The target was a putative STAS domain-containing protein from the Methylophilaceae, and the sequence used may represent a single domain of it.

Target sequence: MAQINKSDSRWDIDGDITIAQTQALLVEGNTMPMSGSLLIDFSKVSHVDTASISLMFEWLRQAQDKKCDLRFSNFPKNLLSLLALYGVTDLIPSN

The binder was a nanobody of 113 residues, with the starting sequence: QVQLVESGGGLVQPGRSLRLSCAASGYLASIDAVAWYRQAPGKQRELVASIFIFDVTAYADSVKGRFTISRDNGKNTVYLQMNSLKPEDTAVYYCNVPEYGYWGQGTQVTVSS

Modelled complex:
């Protein structure tokens, strides 16, 4: 399971971000407003696959539409590797 | 093991189009994320385009607006539509699944008068 723990200007992702969780996370995120600045933190994320990349791009698109300054933090090592292998590291704003 | 087979390469004049196909064989029922790379003579392989689930796509700056990656999950096939081809696009094109290290054998694309 995975969930979004929302606080002021921050989403903390808890659990796995693989293909099995992606639809639920998209639905959960769609119920949350984006404005100003938003940090999405991965420090409690356990497992990822390439579905996490699709999820991040969708959230970035939503942030752009709403003029929200979205950044990500604390990627697991294997997510960093996937971003590089698929050539999208520079497209993902991160700390 | 999964094998990837590219097809659709050839010799074309500048400004023309080609469509490359990448077919997966083996035990994968579908391809979650796929990349196209290319390698010109004397150069390192470079990423061209990637496709992820939900048809999320990304492109190298040199091909944006000219190339389109797409797929048909019912046939385990990924496509690269290459429009407005330039001599600089001449290369061997490879599809691959970098997550698992699967690579095709490559298909030659040559753009020249």
């Amino acid at each position: 399971m995975a969930q979004i723990n929302k606080s002021d200007s921050r989403w903390d992702i808890d659990g796995d971000i693989t293909i099995a969780q992606t639809q639920a996370l998209l639905v959960e995120g769609n119920t949350m407003p984006m404005s100003g600045s938003l940090l999405i933190d991965f420090s409690k994320v356990s497992h990822v696959d390439t579905a996490s990349i699709s999820l991040m791009f969708e959230w970035l698109r939503q942030a752009q539409d709403k003029k929200c300054d979205l950044r990500f933090s604390n990627f697991p090592k294997n997510l960093l590797s996937l971003l590089a292998l698929y050539g999208v590291t520079d497209l993902i704003p991160s700390n | 093991q999964v094998q990837l087979v590219e097809s659709g390469g050839g010799l074309v004049q500048p400004g023309r189009s080609l469509r490359l196909s990448c077919a997966a064989s083996g035990y994968l029922a579908s391809i979650d994320a796929v990349a196209w790379y290319r390698q010109a003579p004397g150069k390192q392989r470079e990423l061209v385009a990637s496709i992820f689930i939900f048809d999320v796509t990304a492109y190298a700056d040199s091909v944006k607006g000219r190339f389109t990656i797409s797929r048909d999950n019912g046939k385990n096939t990924v496509y690269l539509q290459m429009n407005s081809l330039k001599p600089e696009d001449t290369a061997v094109y490879y599809c691959n699944v970098p997550e698992y290290g699967y690579w095709g054998q490559g298909t030659q694309v040559t753009v020249s008068s």

The site was largely helical and hydrophobic, taking in the target's Ile19 and Thr22, a stretch from Asp49 to Phe57, and another from Leu82 to Leu91. Residues were numbered sequentially along each chain, not by an antibody scheme. All structures were computed, and every statement about binding was a prediction drawn from a modeled interface rather than a measurement. Each design was built on and compared with the baseline, the best sequence up to that point.

## Design 1: V34N, I53F, E99L

Replacing one residue in each CDR, through V34N, I53F and E99L, sharply decreased predicted affinity. No reliable binding pose emerged. In the starting binder, Val34 had grazed target Tyr86, Ile53 had rested against target Ile19, Ala51 and Ser54, and Glu99 had met target Thr50, Leu82 and Tyr86. The three effects could not be separated.

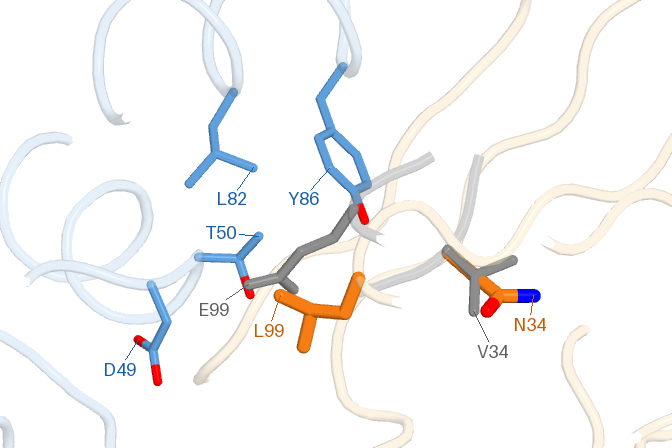
E99L and V34N laid onto the earlier pose near target Thr50, Leu82 and Tyr86, with old side chains gray, new ones orange and target residues blue. Dashes in these pictures mark polar contacts in a single prediction; the text follows the consensus of the predictions, so the two can differ.

## Design 2: S50T, F52Y

With S50T and F52Y in CDR2, predicted affinity fell steeply. The complex could not be modeled with confidence. Binder Ser50 had hydrogen-bonded to the target's Tyr86 backbone, while Phe52 had lain against target Ile53, Tyr86 and Val88. An added hydroxyl may have suited that hydrophobic patch poorly, although threonine could also have contributed.

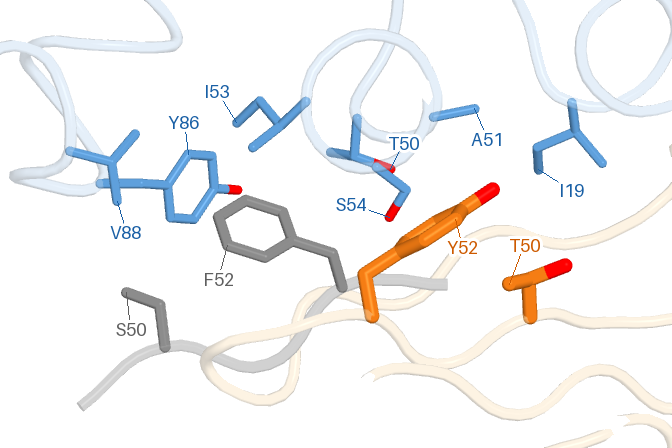
F52Y and S50T beside target Ile53, Tyr86 and Val88.

## Design 3: D32Y, E99H

D32Y in CDR1 and E99H in CDR3 produced a large decrease in predicted affinity. The binder's new Tyr32 leaned on target Ile19, which aspartate had only brushed. His99 still reached target Leu82 and hydrogen-bonded to Tyr86, but lacked glutamate's packing against Thr50 and Tyr86. The backbone hydrogen bond from binder Ala33 to target Tyr86 also disappeared, suggesting a poorer fit around that tyrosine.

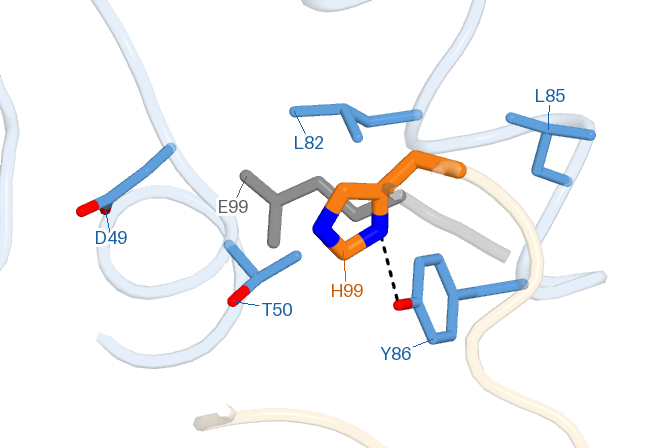
E99H near target Thr50, Leu82 and Tyr86.

## Design 4: I53P, D55G

The CDR2 replacements I53P and D55G increased predicted affinity, and this design became the baseline. Binder Pro53 kept the backbone hydrogen bond to target Ser54 and nestled against Thr50 and Ala51, while binder Phe54 took over the contact with target Ile19. Position 55 made no lasting contact as either residue. Rigid proline and flexible glycine may together have favored a better-fitting turn.

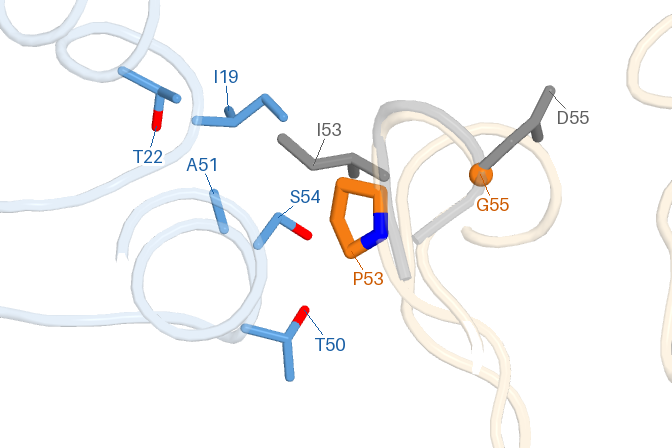
I53P and D55G with target Ile19, Thr50, Ala51 and Ser54.

## Design 5: S50T

Predicted affinity decreased when S50T was made alone. The binder's threonine still touched target Tyr86 but lost serine's hydrogen bond. Binder Ile31 and Glu99 gained contacts, yet Ala33 and Ala35 lost interactions with target Tyr86, and framework Tyr37 lost its bond to the target's Leu85 backbone. The branched side chain probably shifted the binder's seating.

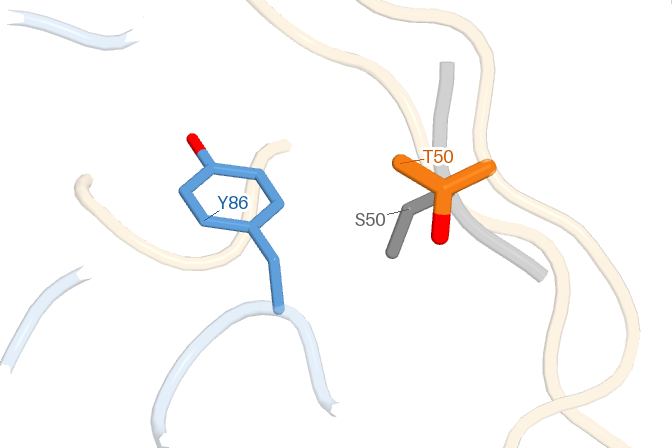
S50T next to target Tyr86.

## Design 6: S50T, F52I, E99K

Combining S50T, F52I and E99K lowered predicted affinity greatly. No dependable pose was found. All three binder positions had bordered target Tyr86, so one region faced an already unfavorable threonine, the loss of an aromatic ring and a charge reversal at once.

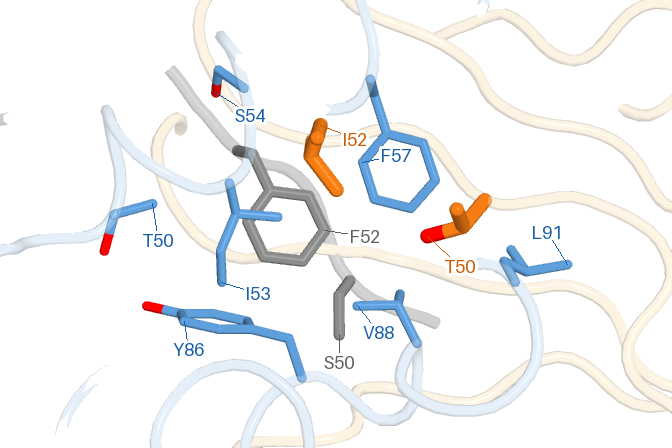
F52I and S50T among target Ile53, Phe57, Tyr86 and Val88.

## Design 7: A35Y, P53D, A58Y

A large drop in predicted affinity followed A35Y, P53D and A58Y. The binder's placement was left uncertain. Its Ala35 had sat against target Tyr86, and its Ala58 had skimmed target Val88 and Leu91. Tyrosines may have crowded these spaces, and aspartate brought a charge to where proline had met target Thr50 and Ala51.

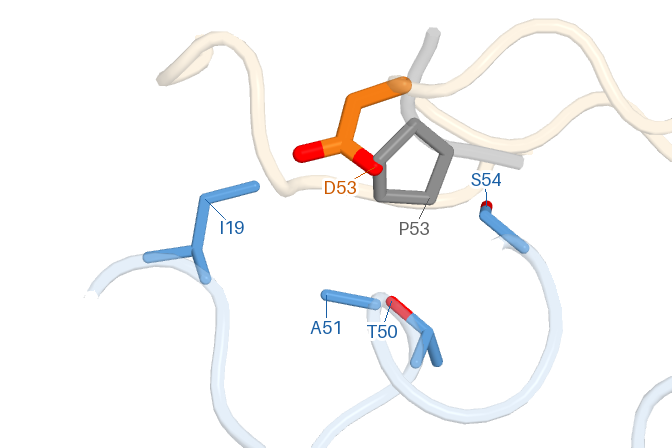
P53D laid onto the earlier pose near target Thr50, Ala51 and Ser54.

## Design 8: A33F

The single CDR1 replacement A33F decreased predicted affinity severely. Modeling gave no credible complex. Binder Ala33 had fitted against target Thr50 and Tyr86, with its backbone close enough to hydrogen-bond to the tyrosine. There was probably no room for a phenyl ring.

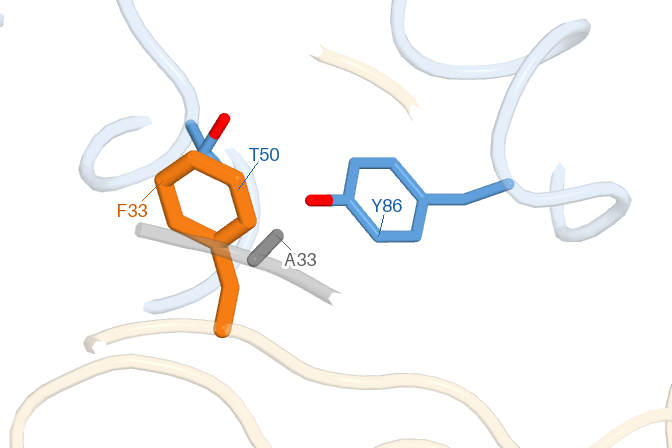
A33F beside target Thr50 and Tyr86.

## Design 9: S30M, I31V, S50P

S30M, I31V and S50P together raised predicted affinity, and all were carried into the new baseline. Binder positions 30 and 31 had made no consistent contact. Now Met30 and Val31 both met target Ile19, and Val31 also touched Asp49 and formed a backbone hydrogen bond to target Thr50. Binder Phe52 additionally reached target Phe57.

Binder Pro50 only grazed target Val88, so serine's hydrogen bond to Tyr86 was dispensable in this setting. The gains around CDR1 plausibly outweighed its loss, although no replacement was tested separately.

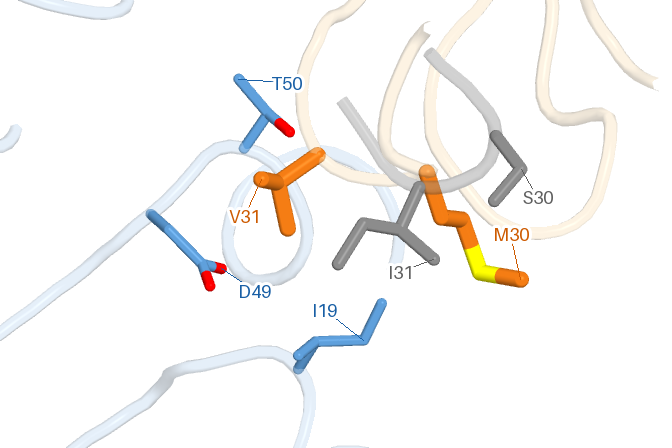
I31V and S30M with target Ile19, Asp49 and Thr50.

## Design 10: V31H, F52L, P98K

Introducing V31H, F52L and P98K, one per CDR, cut predicted affinity substantially. Binder His31 retained only its contact with target Ile19, Leu52 no longer reached target Phe57 or Val88, and Lys98 kept target Leu85 but not Tyr86. Other binder residues moved against Tyr86, apparently without compensating for these losses or for that of the binder's Ala33 hydrogen bond.

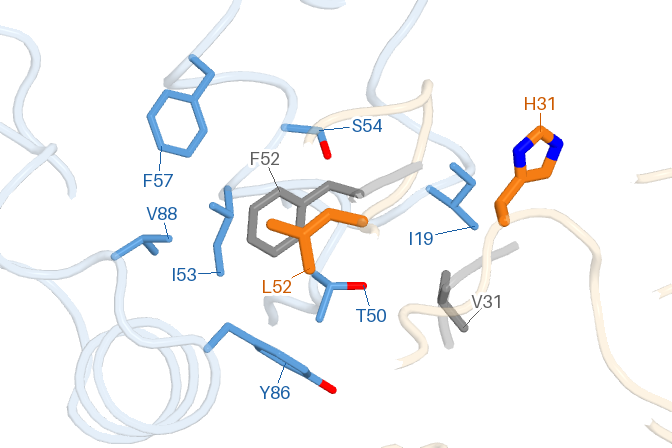
F52L and V31H near target Ile19, Ile53, Phe57 and Tyr86.

## Design 11: V31N, P53L, V56Y

Predicted affinity declined with V31N, P53L and V56Y. Binder Asn31 and Leu53 preserved their backbone hydrogen bonds, and Tyr56 added a bond to target Glu58. However, Leu53 exchanged target Thr50 and Ala51 for Ile19, which binder Met30 and Phe54 no longer touched, and binder Glu99 lost its bond to target Tyr86. The new polar contact seemingly did not repay this rearrangement.

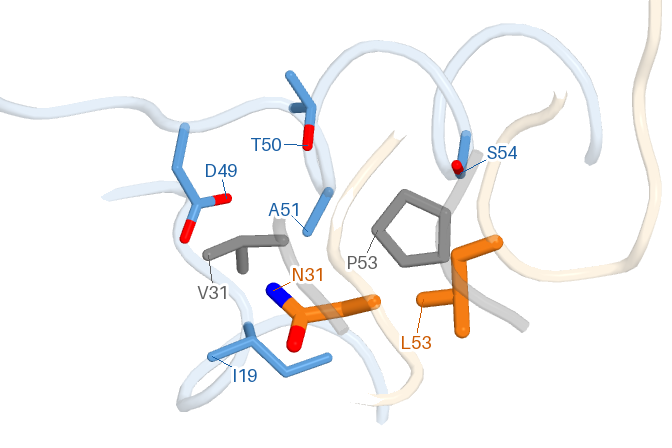
V31N and P53L with target Ile19, Thr50, Ala51 and Ser54.

## Design 12: F52T, A58R

F52T and A58R in CDR2 brought a steep decrease in predicted affinity. The resulting pose was unreliable. Threonine was probably too small and polar to replace a ring spanning target Ile53, Phe57, Tyr86 and Val88, while arginine placed a long, charged side chain near target Phe57 and Leu91.

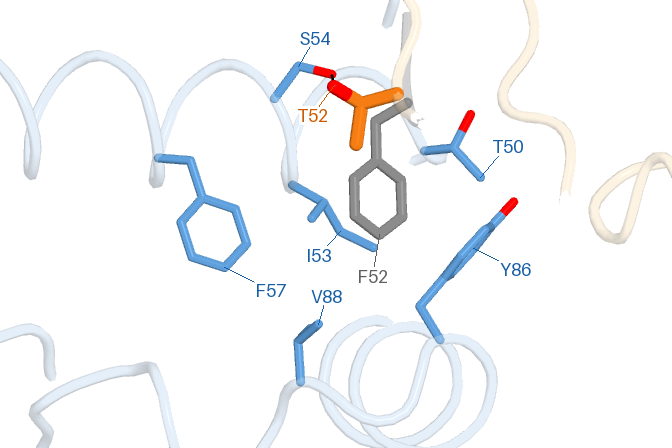
F52T facing target Ile53, Phe57, Tyr86 and Val88.

## Design 13: M30S, P53I, A58G

Two reversions, M30S and P53I, were joined by A58G, and predicted affinity dropped far below the baseline. No convincing arrangement was obtained. The replacements removed the binder's methionine from target Ile19 and its proline from target Thr50 and Ala51. Both restored residues had been compatible with a pose earlier, so the new sequence context or the glycine may have mattered.

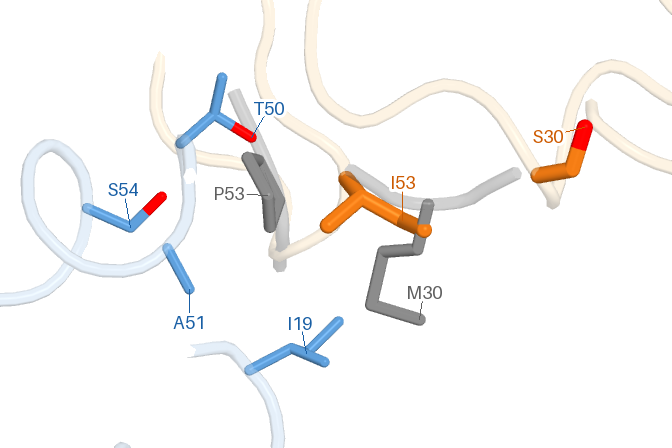
P53I and M30S laid onto the earlier pose near target Ile19, Thr50 and Ala51.

## Design 14: G101D

G101D in CDR3 increased predicted affinity and was kept in the baseline. Neither glycine nor aspartate touched the target consistently, so the contacts did not explain the gain. An indirect effect on loop shape was possible.

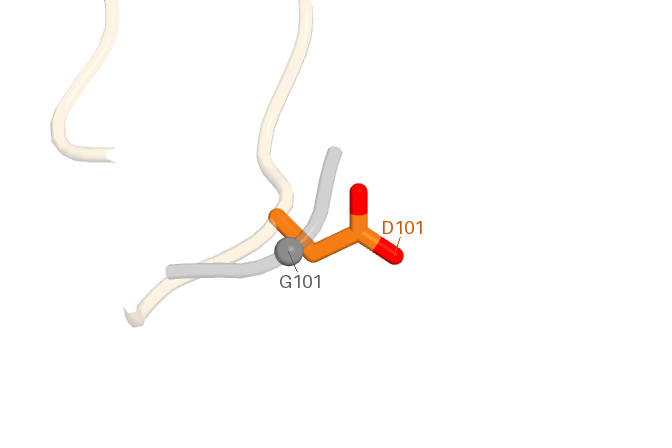
G101D, with no target residue close enough to be drawn.

## Design 15: E99G

On its own, E99G caused a major decrease in predicted affinity. The binder could no longer be placed with confidence. Its Glu99 had lain along target Leu82, Leu85 and Tyr86 and hydrogen-bonded to the tyrosine. Glutamate probably served through both its carbon chain and its polar tip, neither of which glycine could supply.

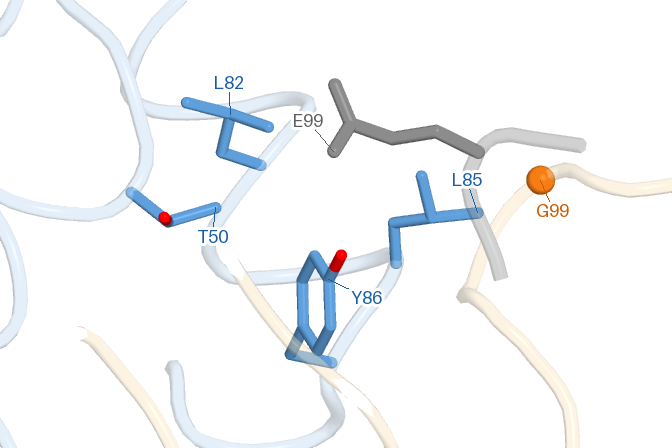
E99G laid onto the earlier pose beside target Leu82, Leu85 and Tyr86.

## Design 16: V31L, F52L, V97A

Predicted affinity was much reduced by V31L, F52L and V97A, although all three preserved hydrophobic character. Binder Leu31 and Ala97 lost touch with the target, and Leu52 held target Ile53 and Phe57 but not Tyr86 or Val88. Despite new framework contacts, the binder's Ala33 hydrogen bond was lost again. Here, as in design 10, leucine covered only part of phenylalanine's patch, suggesting that shape mattered alongside hydrophobicity.

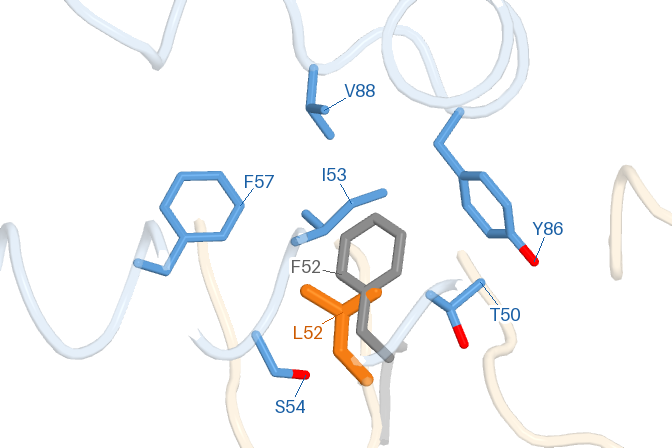
F52L near target Ile53, Phe57, Tyr86 and Val88.

## Design 17: V56F

The lone CDR2 replacement V56F decreased predicted affinity by a wide margin. The new ring touched target Phe57 but lost valine's contact with target Ser54. Binder Phe52 parted from Phe57, and binder Met30 and Val31 lost target Ile19 and Asp49, respectively. Although binder Tyr37 regained its bond to target Leu85, the extra bulk appeared to unsettle the wider interface.

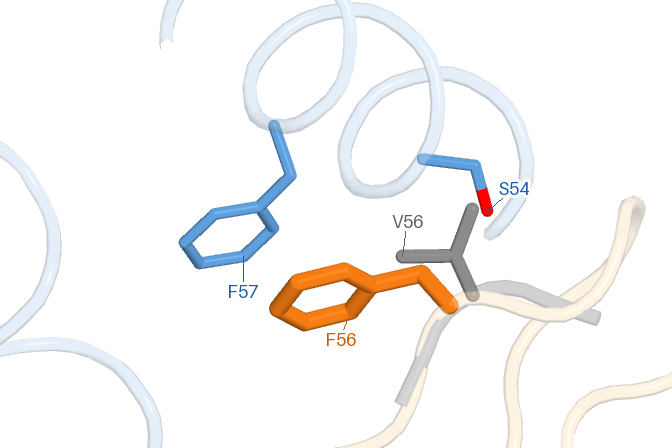
V56F beside target Ser54 and Phe57.

## Design 18: V31A, P50S, T57S

With V31A, P50S and T57S, predicted affinity decreased heavily. Binder Ser50 recovered its hydrogen bond to target Tyr86, but Ala31 made none of valine's contacts, and Ser57, like threonine, stayed clear of the target. Binder Phe52 and Glu99 also lost target Phe57 and Leu85, respectively. The restored bond apparently could not offset the thinner interface.

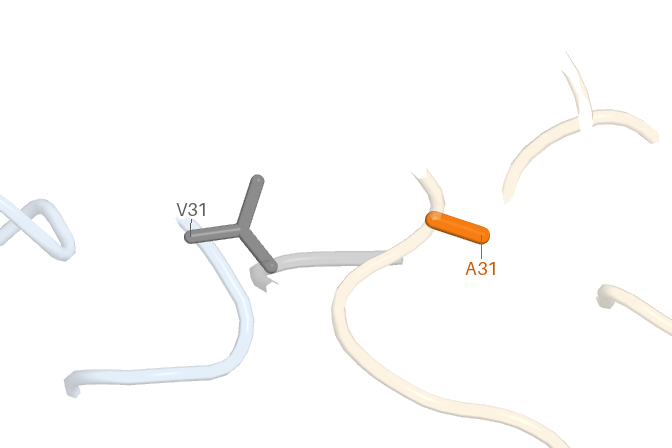
V31A, with the old binder laid onto the new pose and no target residue close enough to be drawn.

## Design 19: A33P, P53N, A58S

A33P, P53N and A58S led to a large fall in predicted affinity. No trustworthy pose remained. Proline may have distorted the binder backbone where Ala33 had bonded to target Tyr86. Asparagine and serine added polarity near target Ala51 and Val88, respectively, but individual contributions were unresolved.

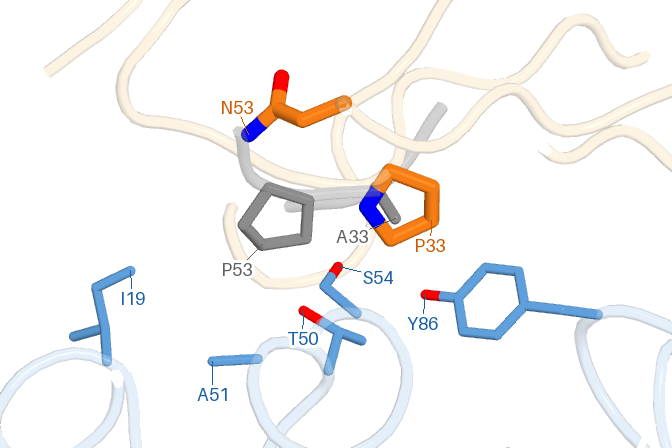
A33P and P53N with target Thr50, Ala51, Ser54 and Tyr86.

## What the predictions favored

Design 14 was the best overall, carrying S30M, I31V, S50P, I53P, D55G and G101D. Its interface was modeled with confidence, and its predicted affinity was far above that of the starting nanobody.

Final sequence: QVQLVESGGGLVQPGRSLRLSCAASGYLAMVDAVAWYRQAPGKQRELVAPIFPFGVTAYADSVKGRFTISRDNGKNTVYLQMNSLKPEDTAVYYCNVPEYDYWGQGTQVTVSS

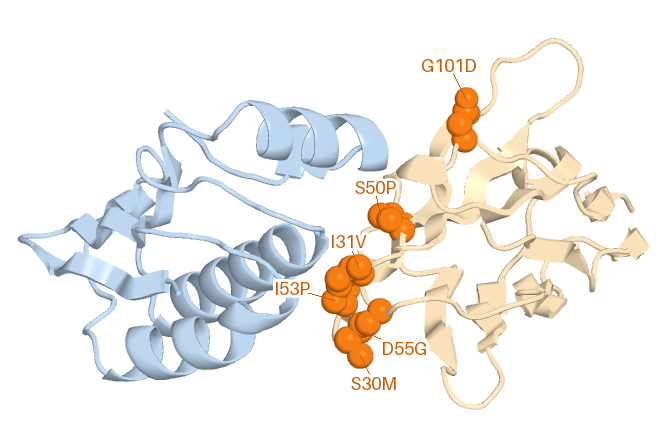
The final complex, with the target pale blue, the binder pale orange and side chains differing from the start as orange spheres.

The predictions favored a binder that closely surrounded target Tyr86. This called for a small residue at binder position 33 with its backbone hydrogen bond intact, and for Glu99, accompanied by Pro98, along the target's Leu82–Tyr86 helix. Binder Phe52 bridged target Ile53, Phe57, Tyr86 and Val88, and every design replacing it fared much worse, though always alongside other changes.

Elsewhere, the favored designs covered target Ile19 with the binder's hydrophobic Met30, Val31 and Phe54. Compact Val31 and Pro53 allowed backbone hydrogen bonds to target Thr50 and Ser54, and Val56 fitted against target Ser54 and Phe57. Binder Pro50 and Gly55 arrived in favorable combinations, and Asp101 helped without evident contact.

The clearest changes to avoid, each tested alone, were a bulky ring at binder position 33 or 56, threonine at 50 and removal of the side chain at 99. More generally, an added hydrogen bond did not raise predicted affinity when the surrounding packing was disrupted.